The starting design is an antibody Fv modelled against a nonstructural protein from Microviridae sp., whose sequence here may represent a single domain.

Target: MRLEIFSVFDIALGAFGRPMFLNSVGQAMRSFSDEVNRKSDDNNMYRHPEDFALFHCGTWVDDDGSFEVFDRPQRLTNAVDVLVKEN

Starting design: VH: EVQLVESGGGLVQPGGSLRLSCATSGYTFDNSQIHWMRQAPGKGLEWVAGIIVKSGKTSHNQRFMDRFTISVDKSTSTAYMQMNSLRAEDTAVYYCARDNFFLEIEGPIWFDVWGQGTLVTVSS VL: DIQMTQSPSSLSASVGDRVTITCRASQDIQKNLNWYQQKPGKAPKLLIYYTEILQSGVPSRFSGSGSGTDYTLTISSLQPEDFATYYCQQGYSPPLTFGQGTKVEIK

In silico complex, binder last:
Amino acid sequence: MRLEIFSVFDIALGAFGRPMFLNSVGQAMRSFSDEVNRKSDDNNMYRHPEDFALFHCGTWVDDDGSFEVFDRPQRLTNAVDVLVKEN
Amino acid sequence: EVQLVESGGGLVQPGGSLRLSCATSGYTFDNSQIHWMRQAPGKGLEWVAGIIVKSGKTSHNQRFMDRFTISVDKSTSTAYMQMNSLRAEDTAVYYCARDNFFLEIEGPIWFDVWGQGTLVTVSS
Amino acid sequence: DIQMTQSPSSLSASVGDRVTITCRASQDIQKNLNWYQQKPGKAPKLLIYYTEILQSGVPSRFSGSGSGTDYTLTISSLQPEDFATYYCQQGYSPPLTFGQGTKVEIK
């Protein structure tokens, strides 16, 4: 089994969030888009989408318990680019 | 809507200079990179240079490093490419394009919005 | 510098055909492979970035795959508006480089 490793970078904080282990890039893109578009006062990605971007960091492999990490995190999308505007 | 519009192309003699402009609108210019590509008639695409708007950090194709320089004016949301010592082989359509991220010039980079291009012709 | 080699240089196809274009990098580019479409007299248009992610507004008949050095663009059912030149581009490391292009022509 292989899980893909993702993290949301917070530009205002200058830091990556907790890693997320998901089945695919497609799953990560859908999950990120859904969270960015969750309308709530406690959701900073909705309120300040200019501050967040989704990154692909590597793969976890259960065959040997290894992490196959990229040389550097790979940007997948910016929150501003997945935010749905209602007008 | 996000728009990039190039200008400043034209006919110039060998050895001459031109400054190309890339006027941007519809997004936060400071949070992006601007890159220049060129395409000679009937040929493929070639990357020339890029700049991170916020920091001013640049990356150049070494083929052009001593003749082409790039800059930005944040107050007008415009990028520029100064082209000096032009040669016949520099004849091409020049495009500006953006990458909508600003922390790393050395990748990962993709160009989600392009301008229409401006033609530079270098001939006697 | 990372060299990008596209194959084929050109192809002829009919509306409804499945079209496959390949792109090979001279080194591992860690899925930082983008695809552009260019029609005559027009600027390139981003189709796919990061190997497989479809740009907003691009029809689902376009898809991408690959890893390491080998990447593929597929058009599942070619449409009249898809006759164009297609370029791959690595976004992994400067100098950013493009493939030579693949011209898809009507037959």
């Amino acid at each position: 089994m292989r899980l893909e490793i993702f993290s949301v970078f917070d530009i205002a904080l200058g830091a990556f969030g907790r890693p997320m282990f998901l089945n695919s890039v497609g799953q990560a893109m859908r999950s990120f888009s859904d969270e960015v578009n969750r309308k709530s006062d406690d959701n900073n990605m909705y309120r300040h989408p200019e501050d967040f971007a989704l990154f692909h960091c590597g793969t976890w492999v259960d065959d040997d318990g290894s992490f196959e990490v990229f040389d550097r995190p790979q940007r997948l999308t910016n929150a501003v680019d997945v935010l749905v505007k209602e007008n | 809507e996000v728009q990039l519009v190039e200008s400043g192309g034209g006919l110039v003699q060998p050895g001459g200079s031109l400054r190309l402009s890339c006027a941007t609108s519809g997004y936060t210019f400071d949070n992006s990179q601007i890159h220049w590509m060129r395409q000679a008639p009937g040929k493929g695409l070639e990357w020339v240079a890029g700049i991170i708007v916020k920091s001013g950090k640049t990356s150049h194709n070494q083929r052009f490093m001593d003749r082409f320089t790039i800059s930005v004016d944040k107050s007008t949301s415009t990028a520029y490419m100064q082209m000096n010592s032009l040669r016949a082989e520099d004849t091409a359509v020049y495009y500006c394009a953006r990458d909508n991220f600003f922390l790393e010039i050395e990748g990962p980079i993709w160009f989600d919005v392009w301008g229409q291009g401006t033609l530079v012709t270098v001939s006697s | 510098d990372i060299q990008m080699t596209q194959s084929p240089s050109s192809l002829s196809a009919s509306v409804g055909d499945r079209v496959t274009i390949t792109c090979r990098a001279s080194q591992d580019i860690q899925k930082n492979l983008n695809w552009y479409q260019q029609k005559p007299g027009k600027a390139p248009k981003l189709l796919i970035y990061y190997t497989e992610i479809l740009q907003s507004g691009v029809p689902s008949r376009f898809s991408g795959s690959g890893s390491g050095t080998d990447y593929t663009l597929t058009i599942s059912s070619l449409q009249p508006e898809d006759f164009a030149t297609y370029y791959c581009q690595q976004g992994y490391s400067p100098p950013l480089t493009f493939g030579q292009g693949t011209k898809v022509e009507i037959k």

All structures and effects on binding described here come from computation, not from experiment. Residues are numbered sequentially along each chain. The prefixes H: and L: mark the antibody's heavy and light chains, and unprefixed residues belong to the target.

The Fv sits against the target's strand from Q74 to N78 and the loop preceding it. In CDR-H3, H:D99 forms a salt bridge with R75, while H:F101, H:P108 and H:W110 gather around the same arginine. H:F102 and H:L103 reach I11 and F9, and the backbone of H:E106 hydrogen-bonds to R72. From the light chain, L:Y50 lies against H56, Q74 and L76, L:I53 meets V25, M29 and L76, and L:Q30 and L:Y92 engage the loop from F70 to R72. Each variant is built on, and compared with, the best design so far, called the incumbent.

## H:L103V+H:W110R+L:S93N

Together, H:L103V+H:W110R+L:S93N push predicted binding upward. In CDR-H3, the shorter H:V103 touches I11 instead of F9. H:R110 gives up the tryptophan's contact with R75 and L76 for a hydrogen bond to the L76 backbone, although it brings a positive charge near R75. In CDR-L3, L:N93 hydrogen-bonds to R72, which the serine only grazed. The new bonds may outweigh the repulsion, but no substitution can be credited alone. All three are carried forward.

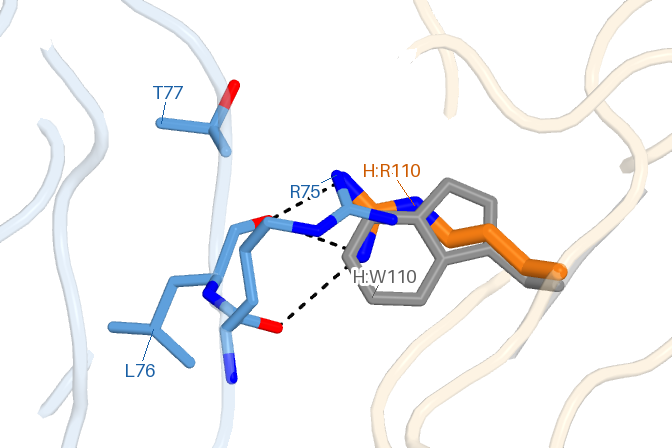
H:W110R beside R75, L76 and T77, with the old side chain in gray, the new one in orange and target residues in blue. The close-ups each come from a single predicted structure, whose polar contacts are dashed; some don't hold up in repeat predictions, and the text doesn't count them.

## H:P108R

Next to the incumbent, the H:P108R variant is predicted to bind worse. The proline rested against Q74 and R75, whereas the arginine reaches toward the loop, forming a salt bridge with D71 and lying against the like-charged R72. L:Y92 loses its hold on R72. Leaving the strand and crowding R72 probably cost more than the salt bridge and a few new contacts elsewhere return. The substitution is dropped.

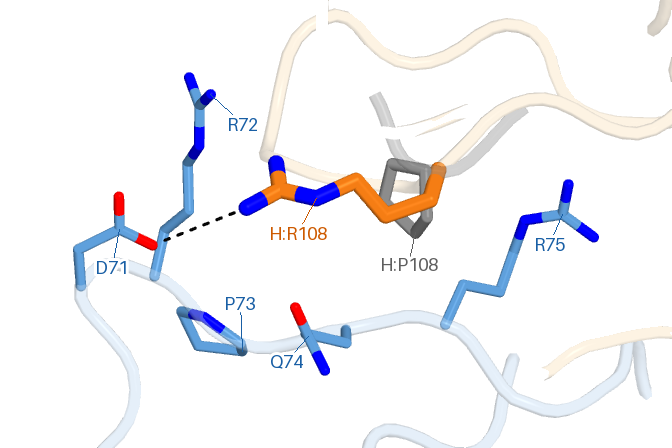
H:P108R with the target segment from D71 to R75.

## H:P108S

At the same position, H:P108S helps predicted binding. Serine stays against R75 and adds hydrogen bonding that involves both its own backbone and the target's. Proline lacks a backbone NH, so a small residue that has one plausibly pairs better with this strand. L:E52 also comes into contact with V25. The variant becomes the incumbent.

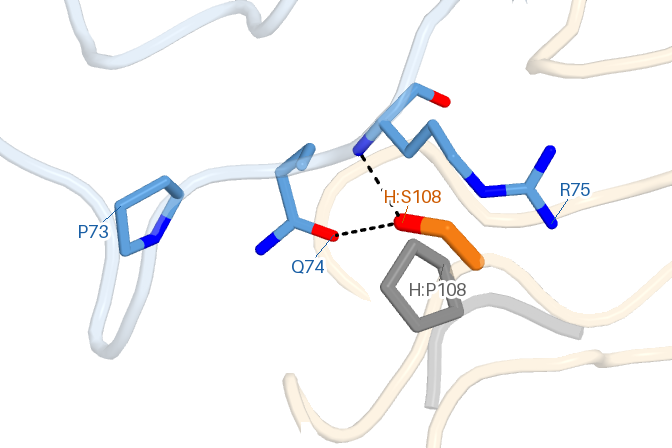
H:P108S alongside P73, Q74 and R75.

## L:Q30L+L:K31Y

With L:Q30L+L:K31Y, modelled binding is enhanced. In CDR-L1, the glutamine's hydrogen bonds to Q74 and the D71 backbone disappear, and leucine settles against F70 and Q74. L:Y31 meets H56 and F70, where the lysine had no consistent partner. This aromatic patch appears to suit nonpolar cover, though the two contributions cannot be separated. Both substitutions are kept.

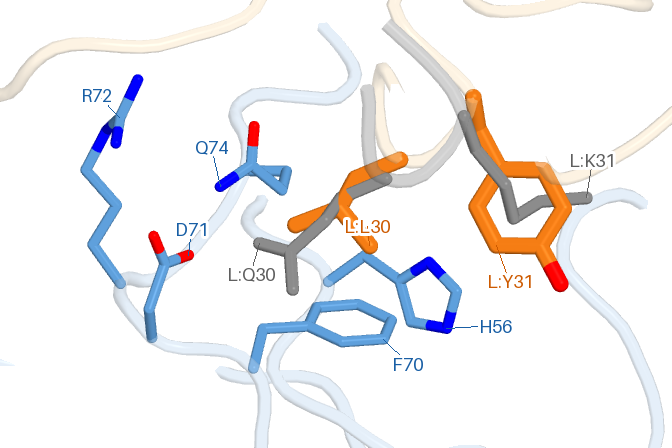
L:Q30L+L:K31Y near H56, F70, D71, R72 and Q74.

## H:Q33S+H:F102I+L:Y49R+L:Y92F

The variant H:Q33S+H:F102I+L:Y49R+L:Y92F is expected to bind more tightly. H:F102 touched I11, whereas H:I102 nestles among F9, D51, F52 and A53. Its neighbours rearrange: H:V103 leaves I11 and gains F55, while H:F101 releases A53 and F55. In the framework, L:R49 hydrogen-bonds to T77 and the L76 backbone, which the incumbent's tyrosine merely brushed.

L:F92 lacks the hydroxyl that bonded to D71 but keeps its contacts with R72, and H:33 has no lasting target contact before or after. The reseated loop and the arginine's bonds are plausible sources of the gain, although neither is isolated. All four substitutions are carried forward.

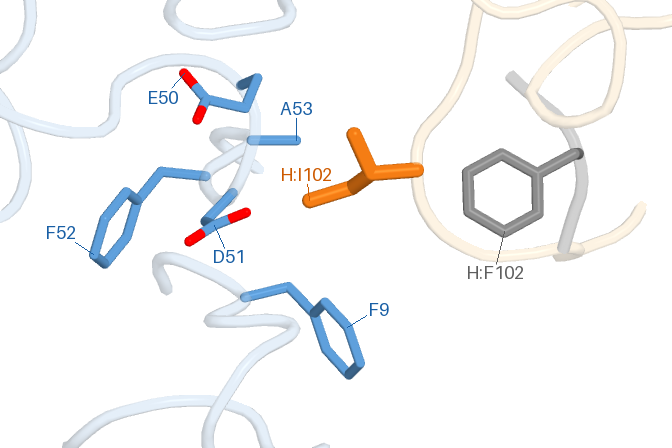
H:F102I with F9 and E50 to A53, the old binder superimposed on the new pose.

## H:R110G

Predicted affinity decreases sharply following H:R110G. In the incumbent, this arginine lies along R75 and hydrogen-bonds to its backbone, and glycine retains neither interaction. L:R49 also shifts, trading its bond with T77 for one to the R75 backbone, near that residue's positive charge. A long side chain at H:110 seems worth the charge repulsion, and glycine may additionally loosen the loop. The incumbent stands.

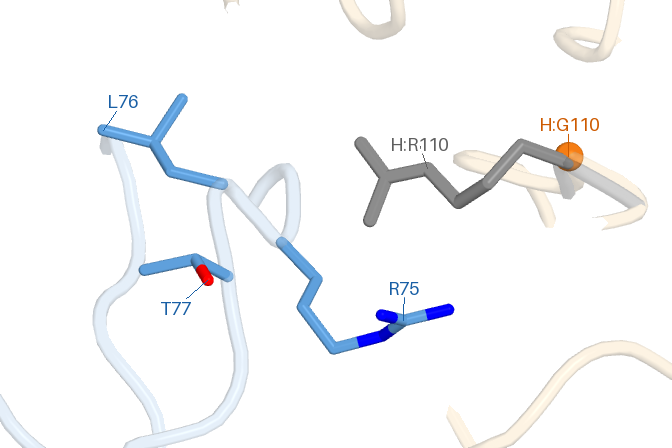
H:R110G next to R75, L76 and T77.

## H:E106Y+L:E52V

The pair H:E106Y+L:E52V pushes predicted binding far downward. H:E106 lay against R72 and bonded to it through its backbone, but the tyrosine finds no stable partner. H:I105 also loses F16 and P73, and L:F92 no longer rests against R72. In CDR-L2, L:V52 only skims V25, which the glutamate contacted. Displacement of the CDR-H3 tip is a likely explanation, though the valine may contribute. Neither is kept.

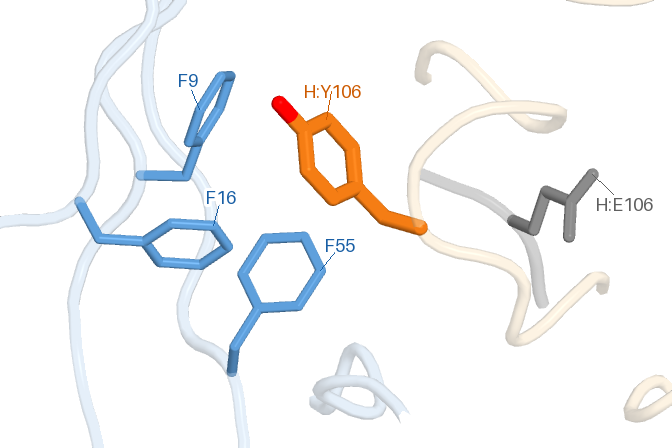
H:E106Y with F9, F16 and F55, the old binder superimposed on the new pose.

## H:F101Y+L:R49H+L:E52W

Relative to the incumbent, H:F101Y+L:R49H+L:E52W binds worse in the model. H:Y101 still touches R75, and L:W52 still touches V25, so the larger side chains gain no partners. L:H49 keeps the bond to the L76 backbone but loses the one to T77, while H:R110 gains a bond to the L76 backbone. These modest changes do not clearly explain the decline. The variant is set aside.

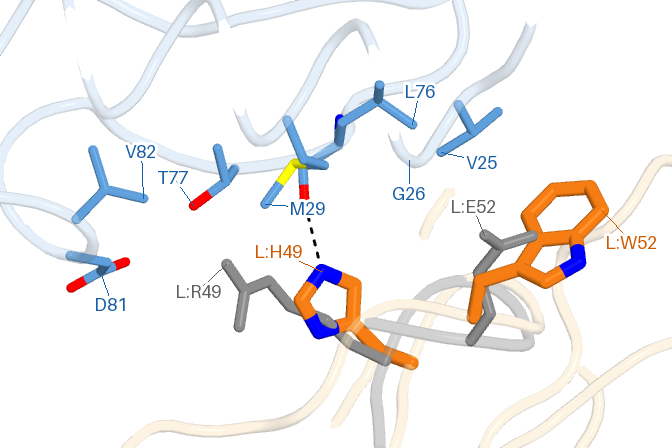
L:R49H+L:E52W near V25, G26, M29, L76, T77, D81 and V82.

## H:D99E+L:E52K

The combination H:D99E+L:E52K hurts predicted binding severely. The variant cannot be placed reliably on the target, so its contacts are unknown. Previously, H:D99 formed the salt bridge with R75 and L:E52 touched V25. Glutamate preserves the charge at H:99 but adds length that may spoil the geometry, while lysine reverses the charge at L:52. Either could be responsible, and both are discarded.

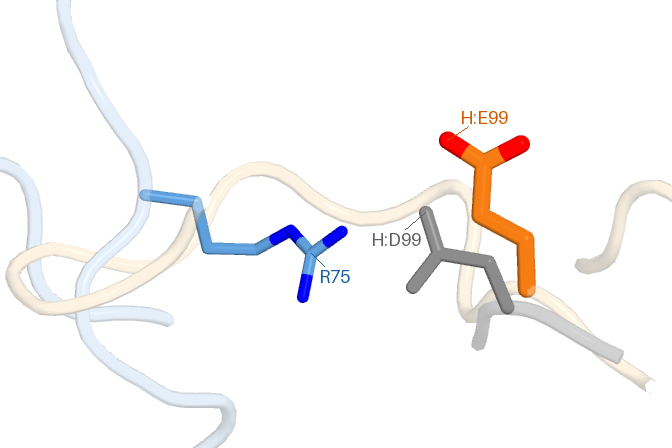
H:D99E beside R75, the variant superimposed on the earlier design's pose.

## H:N100F+H:G107A+L:N93Y

With H:N100F+H:G107A+L:N93Y, computed binding is diminished. H:F100 retains the bonds to R75 and N78, which depend on its backbone, and H:A107, like the glycine, makes only marginal contact. L:Y93, however, loses the asparagine's hydrogen bond to R72. H:E106 also loses its backbone bond to R72, and H:I105 withdraws from R72 and P73. A weakened hold around R72 may account for the result. The incumbent is unchanged.

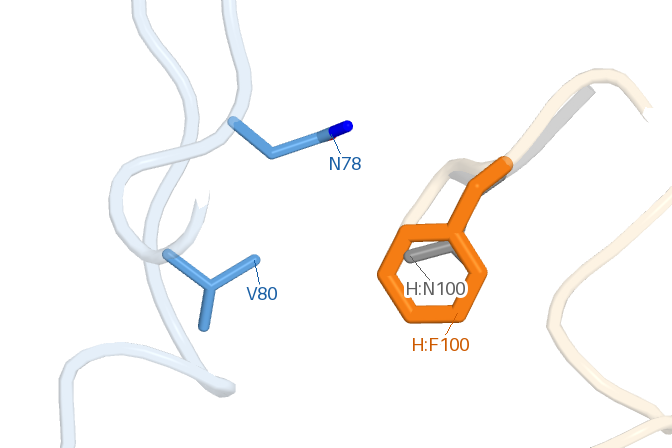
H:N100F with N78 and V80.

## H:I105Y+H:E106Q+H:S108D+L:R49H

The variant H:I105Y+H:E106Q+H:S108D+L:R49H is predicted to bind much more loosely. H:I105 fitted among F16, F55, R72 and P73, but tyrosine retains only F16, and H:Q106 disengages from R72. H:D108 keeps the backbone bonding and adds a salt bridge with R75, yet loses the serine's bond to Q74. L:H49 again lacks the bond to T77. The added charge pair apparently cannot offset these scattered losses, and nothing is carried forward.

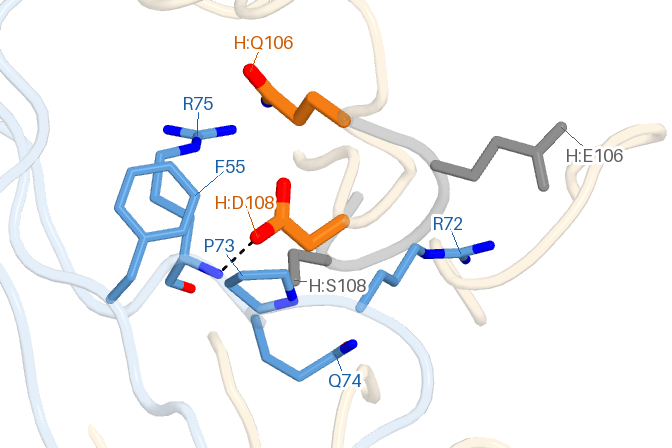
H:S108D+H:E106Q with F55 and the segment from R72 to R75.

## L:Y50N+L:F92H

Expected affinity falls steeply following L:Y50N+L:F92H. L:Y50 hydrogen-bonded to H56 and spread its ring across H56, Q74 and L76, whereas asparagine offers just a bond to the R75 backbone. L:H92 keeps the backbone bond to R72 and exchanges ring contact for further hydrogen bonding. At both sites, polar bonds seem a poor replacement for broad aromatic contact. The incumbent remains.

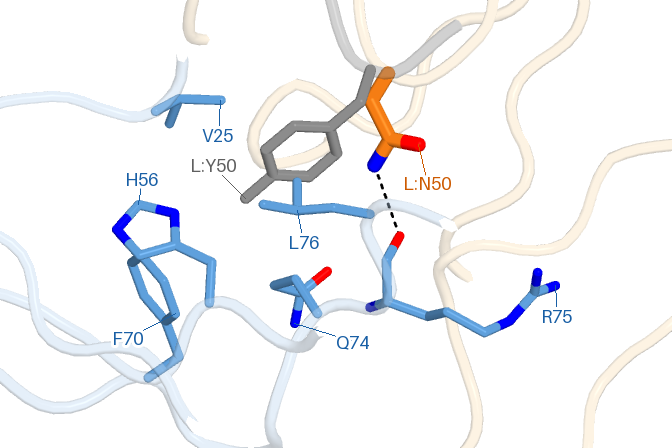
L:Y50N among V25, H56, F70, Q74, R75 and L76.

## H:F101W+H:I102L+L:Y50I+L:E52S

Collectively, H:F101W+H:I102L+L:Y50I+L:E52S drive modelled binding far downward. The tryptophan spreads widely, occupying the F9, D51, F52 and A53 site, while H:L102 moves to I11 and H:V103 loses F9 and F55. L:I50 keeps L76 but abandons H56 and Q74, and L:S52 leaves V25. The tryptophan thus seems largely to displace its neighbours while the light chain sheds contacts. The variant is not retained.

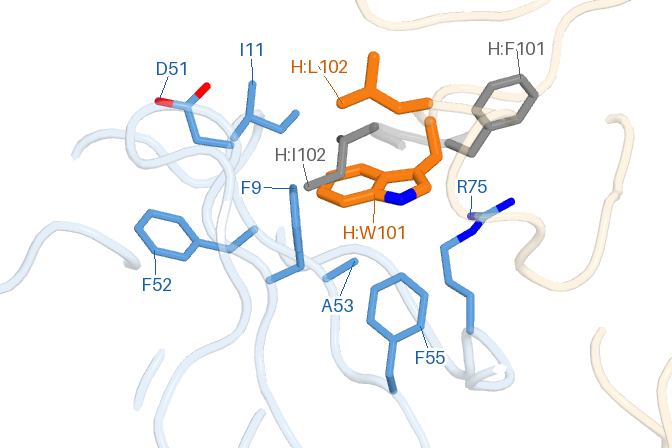
H:F101W+H:I102L with F9, I11, D51, F52, A53, F55 and R75.

## H:E106Q+H:R110V+L:I53Y

Against the incumbent, H:E106Q+H:R110V+L:I53Y is predicted to bind far worse. Here H:Q106 keeps the backbone bond to R72, though it no longer lies against that residue. H:V110 scarcely reaches R75, echoing the glycine variant, and H:N100 loses its bonds to R75 and N78. L:Y53 touches only M29, where isoleucine also engaged V25 and L76. New heavy-chain contacts with F9 and I11 apparently fail to compensate, and the substitutions are dropped.

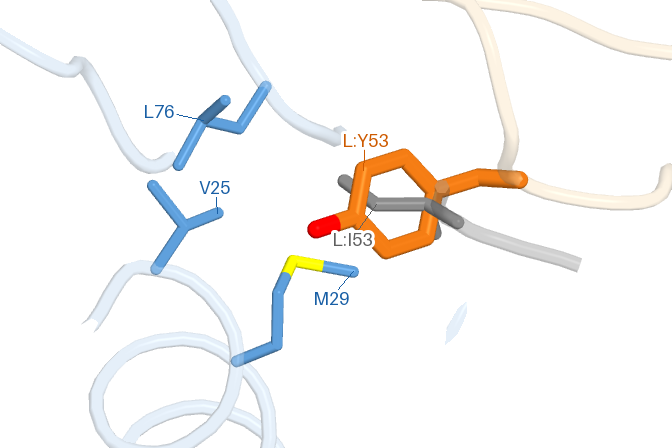
L:I53Y facing V25, M29 and L76.

## H:I102L

On its own, H:I102L hurts predicted binding. Leucine keeps D51, F52 and A53 but exchanges F9 for E50, and H:I105 loses F16. Since the two residues are isomers, shape is the likely cause: the β-branched isoleucine appears to seat the loop better against these aromatic residues. H:I102 stays.

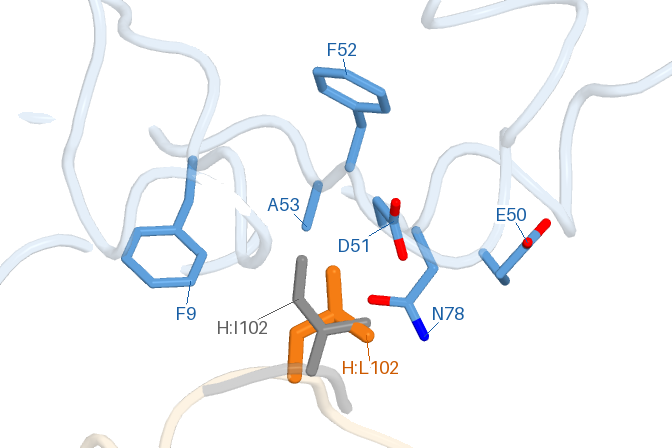
H:I102L with F9, E50 to A53 and N78.

## The resulting design and the target's preferences

The best design is the incumbent established by the fifth variant. It carries H:Q33S+H:F102I+H:L103V+H:P108S+H:W110R and L:Q30L+L:K31Y+L:Y49R+L:Y92F+L:S93N. It is predicted to bind far better than the starting design, with a confidently modelled interface.

Final design: VH: EVQLVESGGGLVQPGGSLRLSCATSGYTFDNSSIHWMRQAPGKGLEWVAGIIVKSGKTSHNQRFMDRFTISVDKSTSTAYMQMNSLRAEDTAVYYCARDNFIVEIEGSIRFDVWGQGTLVTVSS VL: DIQMTQSPSSLSASVGDRVTITCRASQDILYNLNWYQQKPGKAPKLLIRYTEILQSGVPSRFSGSGSGTDYTLTISSLQPEDFATYYCQQGFNPPLTFGQGTKVEIK

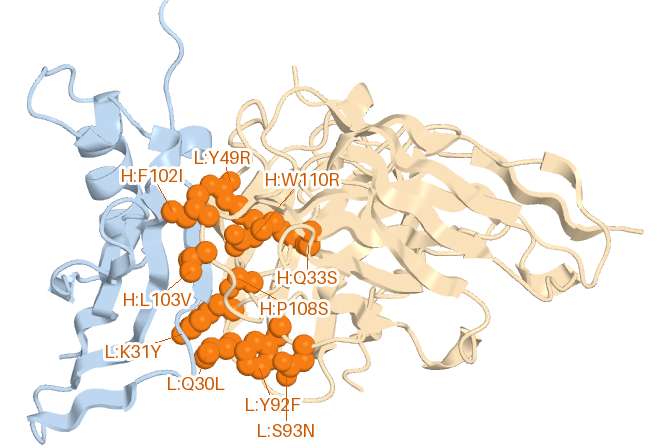
The final complex, with the target in pale blue, the binder in pale orange and side chains that differ from the start as orange spheres.

The predictions favor a binder that follows the target from R72 to N78 with hydrogen bonds, many involving backbone atoms. Around R75, they favor a small serine at H:108 and a long side chain at H:110, with the aspartate salt bridge at H:99 left intact. R72 is held by H:E106, L:F92 and L:N93, and L:R49 bonds to L76 and T77.

Beside this strand, the favored designs place branched aliphatic residues at H:102, H:103 and H:105 against the surface formed by F9, F16, A53 and F55, with isoleucine preferred to leucine at H:102. On the light chain, L:L30, L:Y31 and L:Y50 cover the region of F70, H56 and Q74, while L:I53 fits among V25, M29 and L76.

The clearest predicted liabilities are glycine at H:110 and arginine at H:108. Variants that put larger aromatics in CDR-H3, remove the ring at L:50 or replace H:E106 or L:E52 also fare worse, although that evidence comes only from combined substitutions. An extra salt bridge does not improve predicted binding in these variants when the surrounding fit is lost.